Nanobody swaps against quinol monooxygenase YgiN

The target is quinol monooxygenase YgiN from Pseudonocardia endophytica.

Target sequence: MVARYRTAPADADDVARLLVDYAPQVRDEPGCVSFVAARSPDDPASFVLLEHYRDQSAFDQHVNSEHYAAVARDKIRPLLTERAVEFYDTVE

Starting nanobody: QVQLQESGGGLVQAGGSLRLSCAASGRGVRYYTMAWFRQTPGKEREFVAAISGSGDITLYADSVKGRLTISRGNAKNTVSLQMNVLKPDDTAVYYCAAGVDSDIDDIDYWGQGTQVTVSS

Folding the sequences together gives this model.
Amino acid sequence: MVARYRTAPADADDVARLLVDYAPQVRDEPGCVSFVAARSPDDPASFVLLEHYRDQSAFDQHVNSEHYAAVARDKIRPLLTERAVEFYDTVE
Amino acid sequence: QVQLQESGGGLVQAGGSLRLSCAASGRGVRYYTMAWFRQTPGKEREFVAAISGSGDITLYADSVKGRLTISRGNAKNTVSLQMNVLKPDDTAVYYCAAGVDSDIDDIDYWGQGTQVTVSS
Repeated sequence: MVARYRTAPADADDVARLLVDYAPQVRDEPGCVSFVAARSPDDPASFVLLEHYRDQSAFDQHVNSEHYAAVARDKIRPLLTERAVEFYDTVE
Repeated sequence: QVQLQESGGGLVQAGGSLRLSCAASGRGVRYYTMAWFRQTPGKEREFVAAISGSGDITLYADSVKGRLTISRGNAKNTVSLQMNVLKPDDTAVYYCAAGVDSDIDDIDYWGQGTQVTVSS
């Protein structure tokens, strides 16, 4: 899954800090293969998340996890002005 | 790119049953959480039920637990809401929804809605 975030300029540092806190919790999920959050150097209010889960069941458990609700939904999401998500299958 | 179309709405007497269906088409449909929301005039849309992309995780609003059942077809492109023991308070427009999760702010696609009317 690829997620793209945009914030108001004033909120960008807060979102970066929340992502630093959130990422280890996602990586601790048994079904998480990788989770990378990156911030654009040229546009500090722009973020991309590169998320890889083992299968559909692993992704379902991710979006129903306590840390997803507590951090991604309740703290990060309200600070976003834009959010887009695209799904991919790995070619392997 | 995802399109949602509801069907199965109508008029039913209190205590009766109704089955709503949602046909989903477009790329990536199988990955989305699918949900039902409902709305009465002058109120905000309220969550009813959700089912995960795999079909294995379901969630219900407290007001409908035990009466409504969400299910998802094996091909993942059809979602149903079985509505039993209907009450006049269940009268609303019912919307099919698709998103990353069932939170209203995370819904990417909405259907047109289907009216359910429960008479006393």

Every structure and every effect on binding described here is a structure prediction model's reasonable guess, not a measurement.

The first step made three swaps in the nanobody: Ile57 to Asn in CDR2, and Asp101 to Met and Asp108 to Gln in CDR3 (residues are counted straight along each chain shown). The triple variant bound the target worse than the parent sequence, probably. Ile57 had packed against the target's Asp60 and Asn64, while Asn57 only grazed Asp60. Met101 still packed on the target's Tyr68 but lost Asp101's hydrogen bond to it. Gln108 did gain a hydrogen bond to the backbone of the target's Val85, and the binder's Asp103 a salt bridge to Arg77. However, Ser52, Gly53 and Ser54 all lost contacts with Asp60, and that weaker hold on Asp60 may be what cost most. The parent sequence stayed as it was.

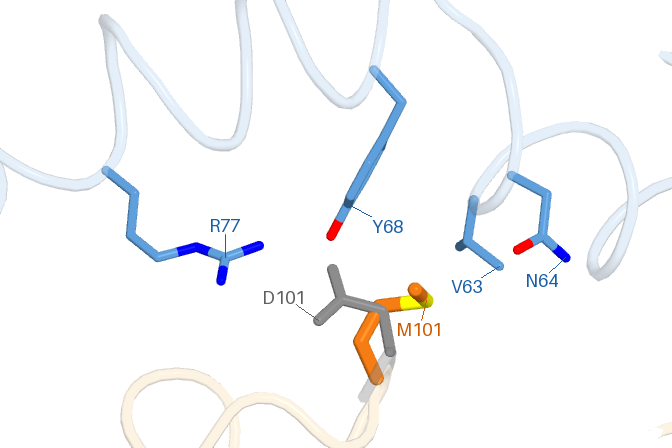
Close-up of Asp101 to Met, with the old side chain in gray, the new one in orange and the target's Val63, Asn64, Tyr68 and Arg77 in blue. In every panel, a dashed line is a polar contact in that particular model; some don't hold up in repeat predictions, and the text doesn't count them.

The second step combined Arg30 to Tyr and Tyr31 to Leu in CDR1 with Asp106 to Glu in CDR3. Basically, this trio pushed predicted binding far downward, and the parent sequence was kept. In the parent, Arg30 formed a salt bridge with the target's Asp89. Tyr31 packed on Phe87 and hydrogen-bonded to Asp89, with its backbone bonded to Gln56, and Asp106 paired with Arg77. The model found no placement it trusted for the variant, so there are no new contacts to read. One likely factor is that neither Tyr30 nor Leu31 could replace the charge and polarity lost near Asp89, but the three swaps can't be separated.

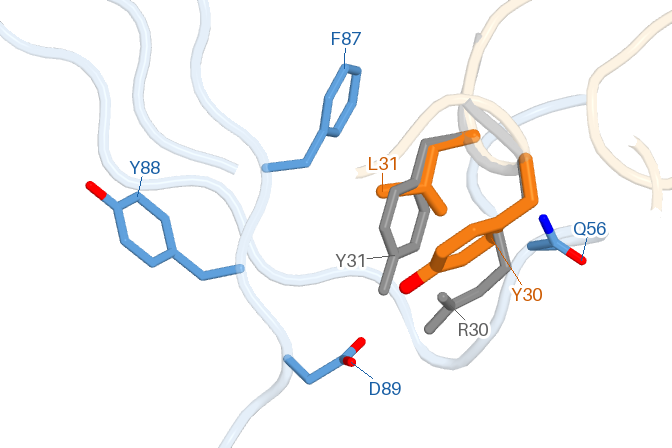
Close-up of Tyr31 to Leu and Arg30 to Tyr, with the target's Gln56, Phe87, Tyr88 and Asp89.

Next came a single swap in CDR3, Ile104 to Leu. Introduced into this binder, it was a neutral change for predicted binding, and the parent sequence stayed. Neither side chain had a steady contact with the target, and the two are alike in size and greasiness, which probably explains the result. The model did show extra contacts elsewhere, including salt bridges from the binder's Asp101 and Asp103 to the target's Arg77, but they brought no predicted gain.

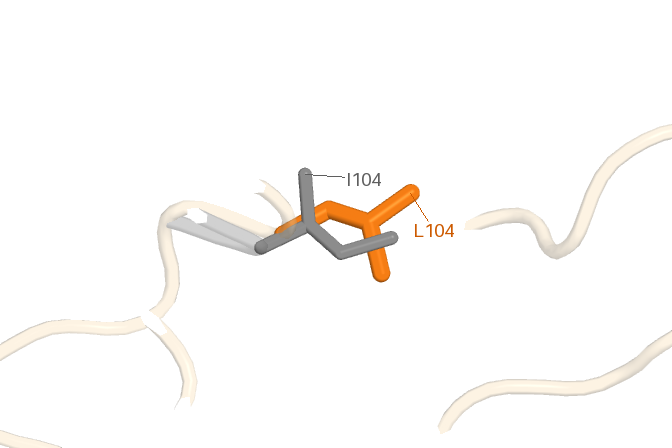
Close-up of Ile104 to Leu, where no target residue is close enough to be drawn.

The fourth step swapped Tyr32 to Ala in CDR1. The Tyr32 to Ala variant bound the target far worse than the parent sequence, probably, and was dropped. Tyr32 had packed on the target's Phe87. Alanine is small and has no ring, so the likely reason is the loss of that aromatic surface. No trustworthy pose came back for the variant, but with only one swap made, the drop belongs to position 32.

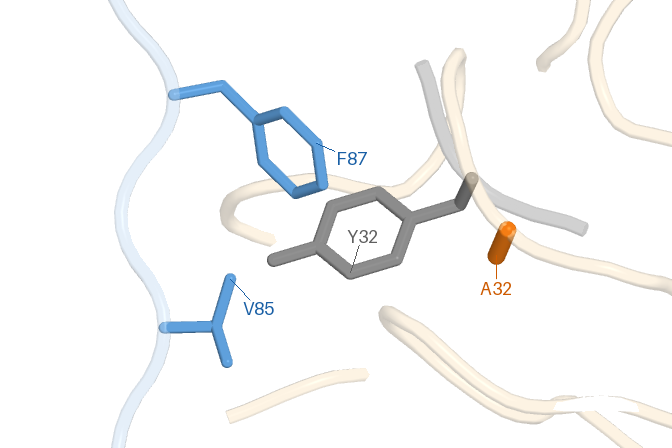
Close-up of Tyr32 to Ala, with the target's Val85 and Phe87.

The fifth step joined Arg30 to Asn in CDR1, Ile57 to Leu in CDR2 and Val100 to Glu in CDR3. Basically, the combination pushed predicted binding downward, and the parent sequence was retained. Before the swaps, Arg30 held its salt bridge to the target's Asp89, Ile57 packed on Asp60 and Asn64, and Val100 packed on Arg83 and Val85. The variant's own pose was too uncertain to interpret. A charged glutamate is a poor stand-in for a greasy side chain beside Val85, which may have contributed, though nothing here isolates it.

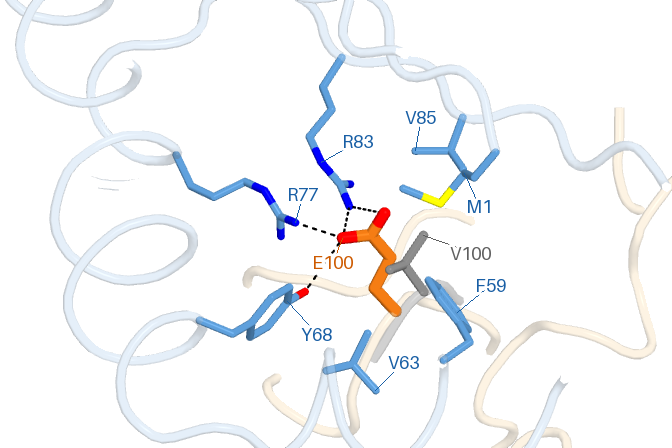
Close-up of Val100 to Glu, with the target's Met1, Phe59, Val63, Tyr68, Arg77, Arg83 and Val85.

Step six was Asp101 to Ser in CDR3, alone. Introduced into this binder, it was a predicted improvement for binding, so Ser101 was carried into the parent sequence. That is surprising from position 101 itself: Asp101 had hydrogen-bonded to and packed on the target's Tyr68, while Ser101 only brushed Val63 and Tyr68. The gains were at its neighbors. The binder's Asp103 formed a salt bridge with Arg73, and Asp106 a hydrogen bond to Tyr68. Perhaps the smaller serine left them freer to do so.

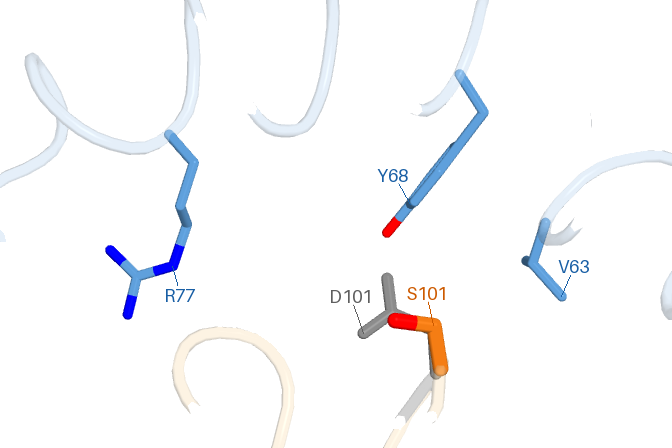
Close-up of Asp101 to Ser, with the target's Val63, Tyr68 and Arg77.

The seventh step put together Tyr32 to Phe in CDR1 with Gly53 to Lys and Leu59 to Trp in CDR2. This variant bound the target far worse than the parent sequence, probably, and was not kept. Tyr32 packed on the target's Phe87, Gly53 lay lightly against Gln56 and Asp60, and Leu59 just reached Asn64. The model had no settled view of how the variant sits. Phe32 kept an aromatic ring, whereas Lys53 and Trp59 are much bulkier than what they replaced, so crowding is a possible cause, but the trio hides which swap mattered.

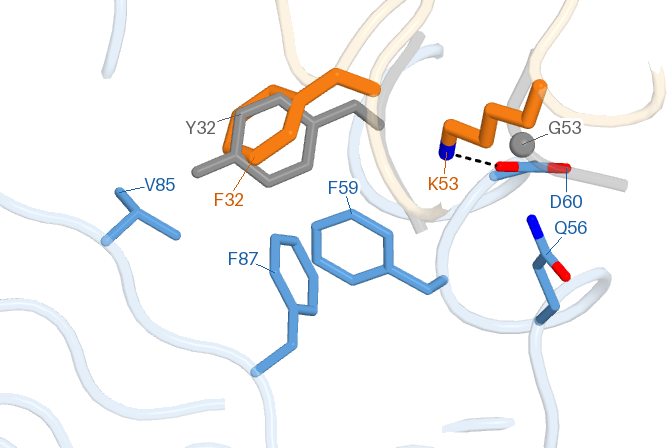
Close-up of Gly53 to Lys and Tyr32 to Phe, with the target's Gln56, Phe59, Asp60, Val85 and Phe87.

Step eight changed Tyr31 to Asn in CDR1, Ser52 to Phe in CDR2 and Asp106 to Leu in CDR3. Basically, the three together pushed predicted binding upward, and all were carried forward. Asn31 kept the backbone hydrogen bond to the target's Gln56 and the packing on Phe87, and traded the bond to Asp89 for a side-chain bond to Gln56. Ser52 had touched only Asp60, while Phe52 packed across Asp60, Val63 and Asn64. Leu106 gave up a salt bridge with Arg83 and a hydrogen bond to Tyr68, and packed on Tyr68, Arg73 and Arg77. The wider packing probably helped, but the credit is shared.

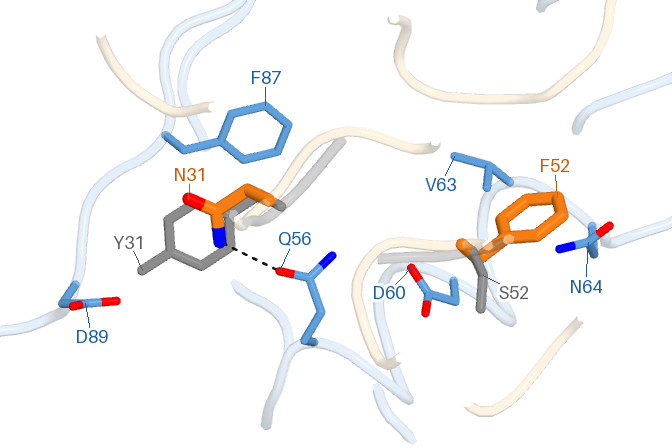
Close-up of Tyr31 to Asn and Ser52 to Phe, with the target's Gln56, Asp60, Val63, Asn64, Phe87 and Asp89.

Step nine reversed one of those, Leu106 to Asp. Introduced into this binder, it was a predicted setback for binding, and Leu106 stayed. Asp106 regained a hydrogen bond to the target's Tyr68 and still packed on it, but the contacts with Arg73 and Arg77 were gone, with no salt bridge in their place. That lost packing is the likely reason.

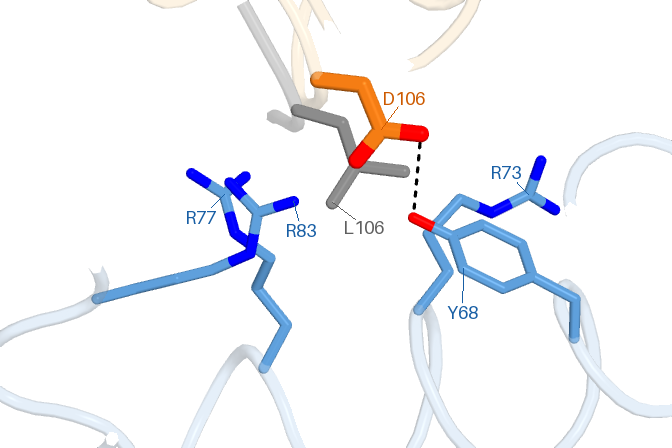
Close-up of Leu106 to Asp, with the target's Tyr68, Arg73, Arg77 and Arg83.

The tenth step repeated Leu106 to Asp alongside two CDR2 swaps, Phe52 to Leu and Ile57 to Ser. The variant bound the target far worse than the parent sequence, probably, so nothing was kept. Phe52 had packed on the target's Asp60, Val63 and Asn64, and Ile57 had only lightly touched Asp60 and Asn64. No reliable pose was produced. Since Leu106 to Asp alone had cost less, the CDR2 pair probably added to the damage, perhaps because both new side chains offer less surface.

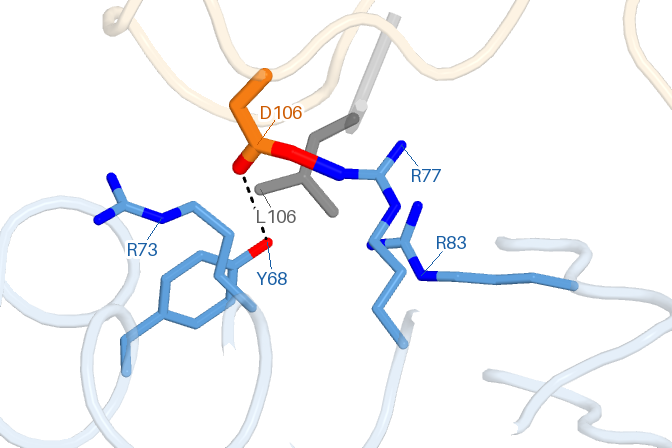
Close-up of Leu106 to Asp, made together with Phe52 to Leu and Ile57 to Ser, with the target's Tyr68, Arg73, Arg77 and Arg83.

Step eleven combined Leu59 to Asp in CDR2 with Ser101 to Arg and Leu106 to Asp in CDR3. Basically, the trio pushed predicted binding far downward, and the parent sequence stood. Position 59 had no steady contact before or after. Arg101 hydrogen-bonded to the backbone of the target's Val63 and packed on Val63 and Tyr68, but it also put a positive charge close to Arg73. That repulsion may have hurt. Asp106, meanwhile, only skimmed Tyr68, Arg73 and Arg77, where Leu106 had packed firmly.

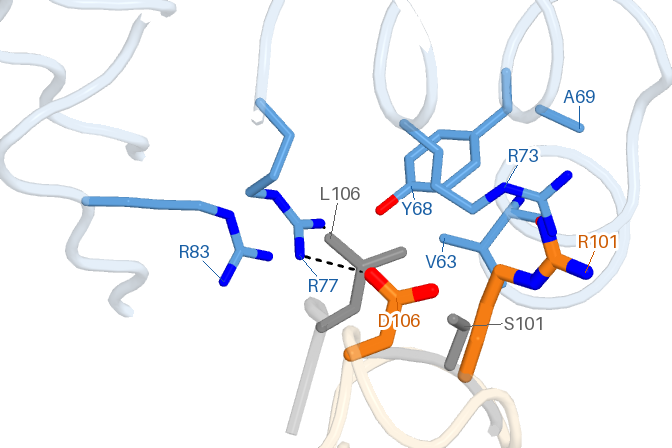
Close-up of Leu106 to Asp and Ser101 to Arg, with the target's Val63, Tyr68, Ala69, Arg73, Arg77 and Arg83.

Step twelve brought Tyr32 to Leu in CDR1, Phe52 to Asp in CDR2 and Val100 to Asp in CDR3. Introduced into this binder, the set was a large predicted setback for binding, and it was dropped. All three positions had been packing: Tyr32 on the target's Phe87, Phe52 on Asp60, Val63 and Asn64, and Val100 on Phe59 and Val85. The variant's pose could not be relied on. An aspartate at 52 would sit near the target's own Asp60, and like charges repel, which is one plausible factor among the three.

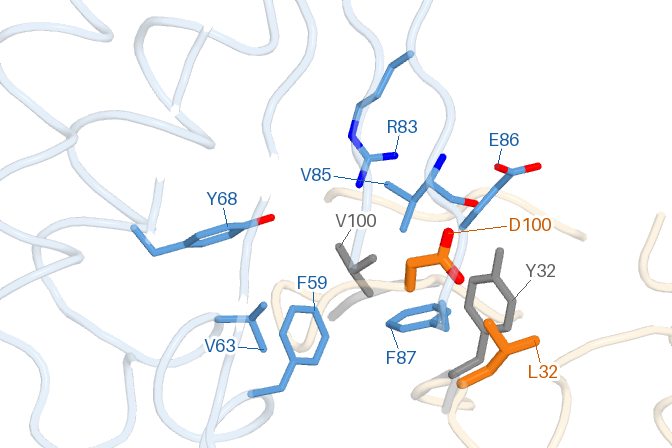
Close-up of Val100 to Asp and Tyr32 to Leu, laid onto the earlier design's pose, with the target's Phe59, Val63, Tyr68, Arg83, Val85, Glu86 and Phe87.

Step thirteen was Phe52 to Tyr in CDR2. The Phe52 to Tyr variant bound the target about equally, probably, and Phe52 stayed in the parent sequence. Tyr52 still packed on the target's Asp60 and Asn64 and added a hydrogen bond to Asn64, but its packing on Val63 was lost. The gain and the loss seem to have roughly cancelled.

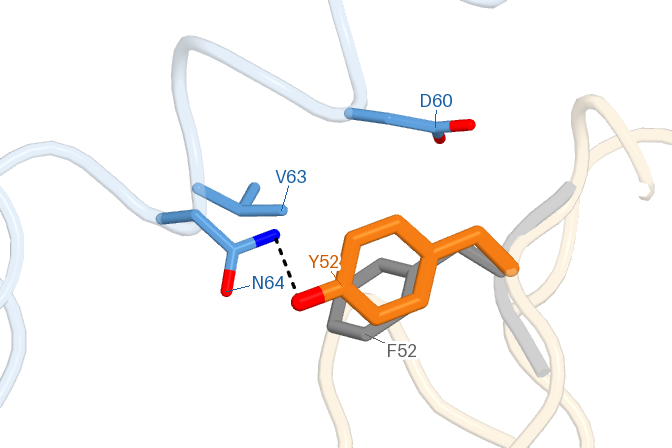
Close-up of Phe52 to Tyr, with the target's Asp60, Val63 and Asn64.

Step fourteen tried Arg30 to Asn in CDR1, this time alone. Basically, it pushed predicted binding nowhere, and Arg30 was kept. In this parent, Arg30 made only slight contact with the target's Gln56, and Asn30 did the same. With no salt bridge there to lose, removing the charge probably cost little.

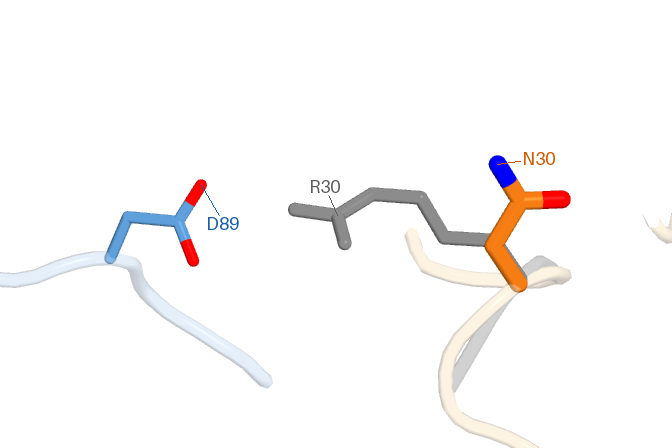
Close-up of Arg30 to Asn, with the target's Asp89.

Step fifteen joined Arg27 to Leu in CDR1, Phe52 to Arg in CDR2 and Val100 to Gln in CDR3. Introduced into this binder, they were a large predicted setback for binding, and the parent sequence was unchanged. Arg27 had held a salt bridge with the target's Glu86, which an uncharged leucine cannot make, and that is a likely part of the loss. Phe52's packing on Asp60, Val63 and Asn64 and Val100's on Phe59 and Val85 were also at stake. The model was unsure of the new pose, so the shares stay unknown.

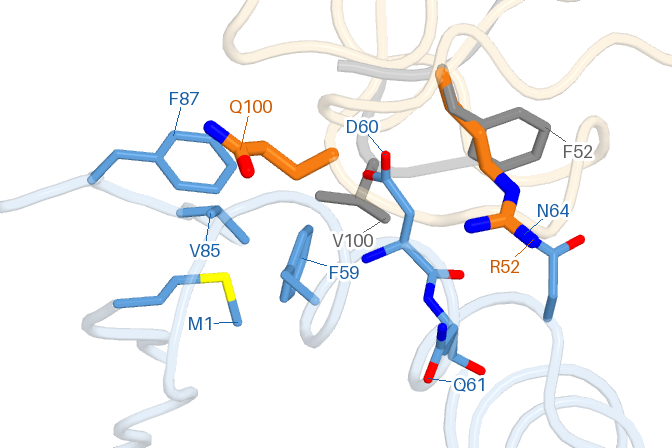
Close-up of Val100 to Gln and Phe52 to Arg, laid onto the earlier design's pose, with the target's Met1, Phe59, Asp60, Gln61, Asn64, Val85 and Phe87.

Step sixteen was Asp103 to Val in CDR3. The Asp103 to Val variant bound the target worse than the parent sequence, probably, and Asp103 was kept. Val103 still packed on the target's Arg73, but the salt bridge was gone, and that lost charge pairing is the likely cause. Light packing by the binder's Ser54 on Ser57 and Ser101 on Val63 also disappeared.

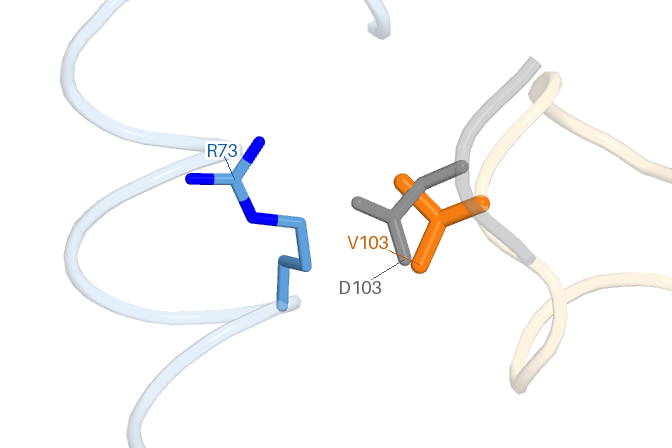
Close-up of Asp103 to Val, with the target's Arg73.

Step seventeen combined Phe52 to Tyr and Leu59 to Pro in CDR2 with Leu106 to Asp in CDR3. Basically, the three pushed predicted binding upward, and all entered the parent sequence. Tyr52 packed on the target's Asp60, Val63 and Asn64 and hydrogen-bonded to Asn64. Asp106 hydrogen-bonded to Tyr68 and formed salt bridges with Arg73 and Arg77, which it had not done when swapped in alone. Those charge pairs may explain much of the gain. Pro59 had no steady contact and was never tried by itself, so its share is unknown.

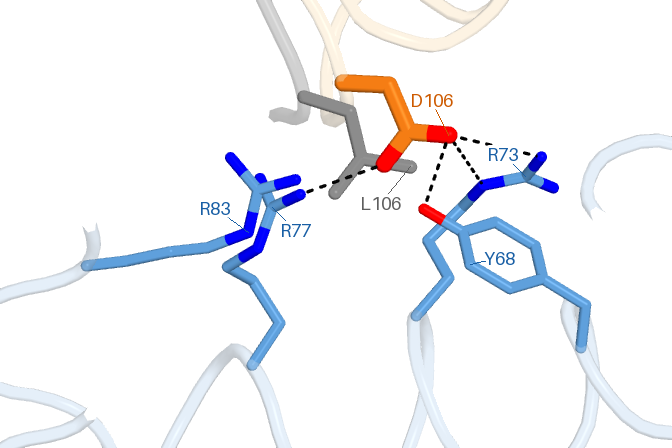
Close-up of Leu106 to Asp, with the target's Tyr68, Arg73, Arg77 and Arg83.

Step eighteen swapped Arg27 to Lys in CDR1. Introduced into this binder, it was a neutral change for predicted binding, and Arg27 stayed. Both side chains are positively charged and both formed the salt bridge with the target's Glu86, which fits the result.

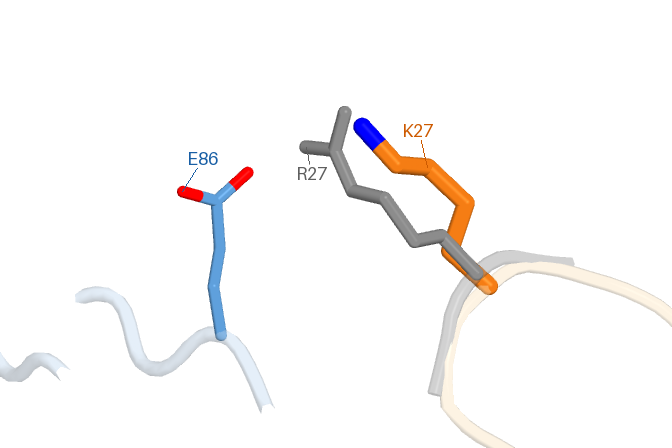
Close-up of Arg27 to Lys, with the target's Glu86.

The best design overall was therefore the parent sequence set at step seventeen, predicted to bind far better than the starting nanobody. It differs from the start by Tyr31 to Asn, Ser52 to Tyr, Leu59 to Pro and Asp101 to Ser, with Asp106 back to its original identity.

Final sequence: QVQLQESGGGLVQAGGSLRLSCAASGRGVRNYTMAWFRQTPGKEREFVAAIYGSGDITPYADSVKGRLTISRGNAKNTVSLQMNVLKPDDTAVYYCAAGVSSDIDDIDYWGQGTQVTVSS

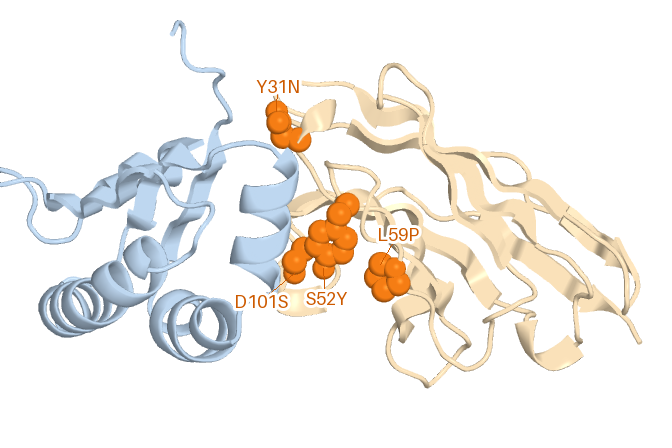
The whole final complex, with the target in pale blue, the binder in pale orange and the side chains that differ from the start as orange spheres.

What the predictions favor against this target is a nanobody that matches charge at the edges and packs in between. Position 32 wants an aromatic ring against the target's Phe87 and Val85: alanine alone was predicted to be very costly, and no group that changed Tyr32 did well. Position 52 wants a large aromatic side chain over Asp60, Val63 and Asn64, with Phe and Tyr about equal when compared directly. Position 100 is best left as a greasy valine, since every group that made it charged or polar lost ground, though never in isolation. Ile57 is also safer kept, with the same doubt.

The target's arginines favor acidic partners. Asp103 pairs with Arg73, and losing that charge was predicted to hurt. Position 106 depends on its surroundings: Leu beat Asp in one parent, yet Asp served well alongside Tyr52 and Pro59. On the other side, position 27 needs a positive charge for Glu86, and Lys or Arg will do. Arg30 pairs with Asp89 in the final model, but Asn was tolerated there in an earlier parent. Small Ser101 was favored over Asp, while Asn31 and Pro59 arrived only in successful groups and remain unproven alone.

The things to avoid are a positive charge near Arg73, a negative one near Asp60, and the loss of the aromatic ring at 32. Bulky swaps at 53 and 59 also look risky, though they were only tried together.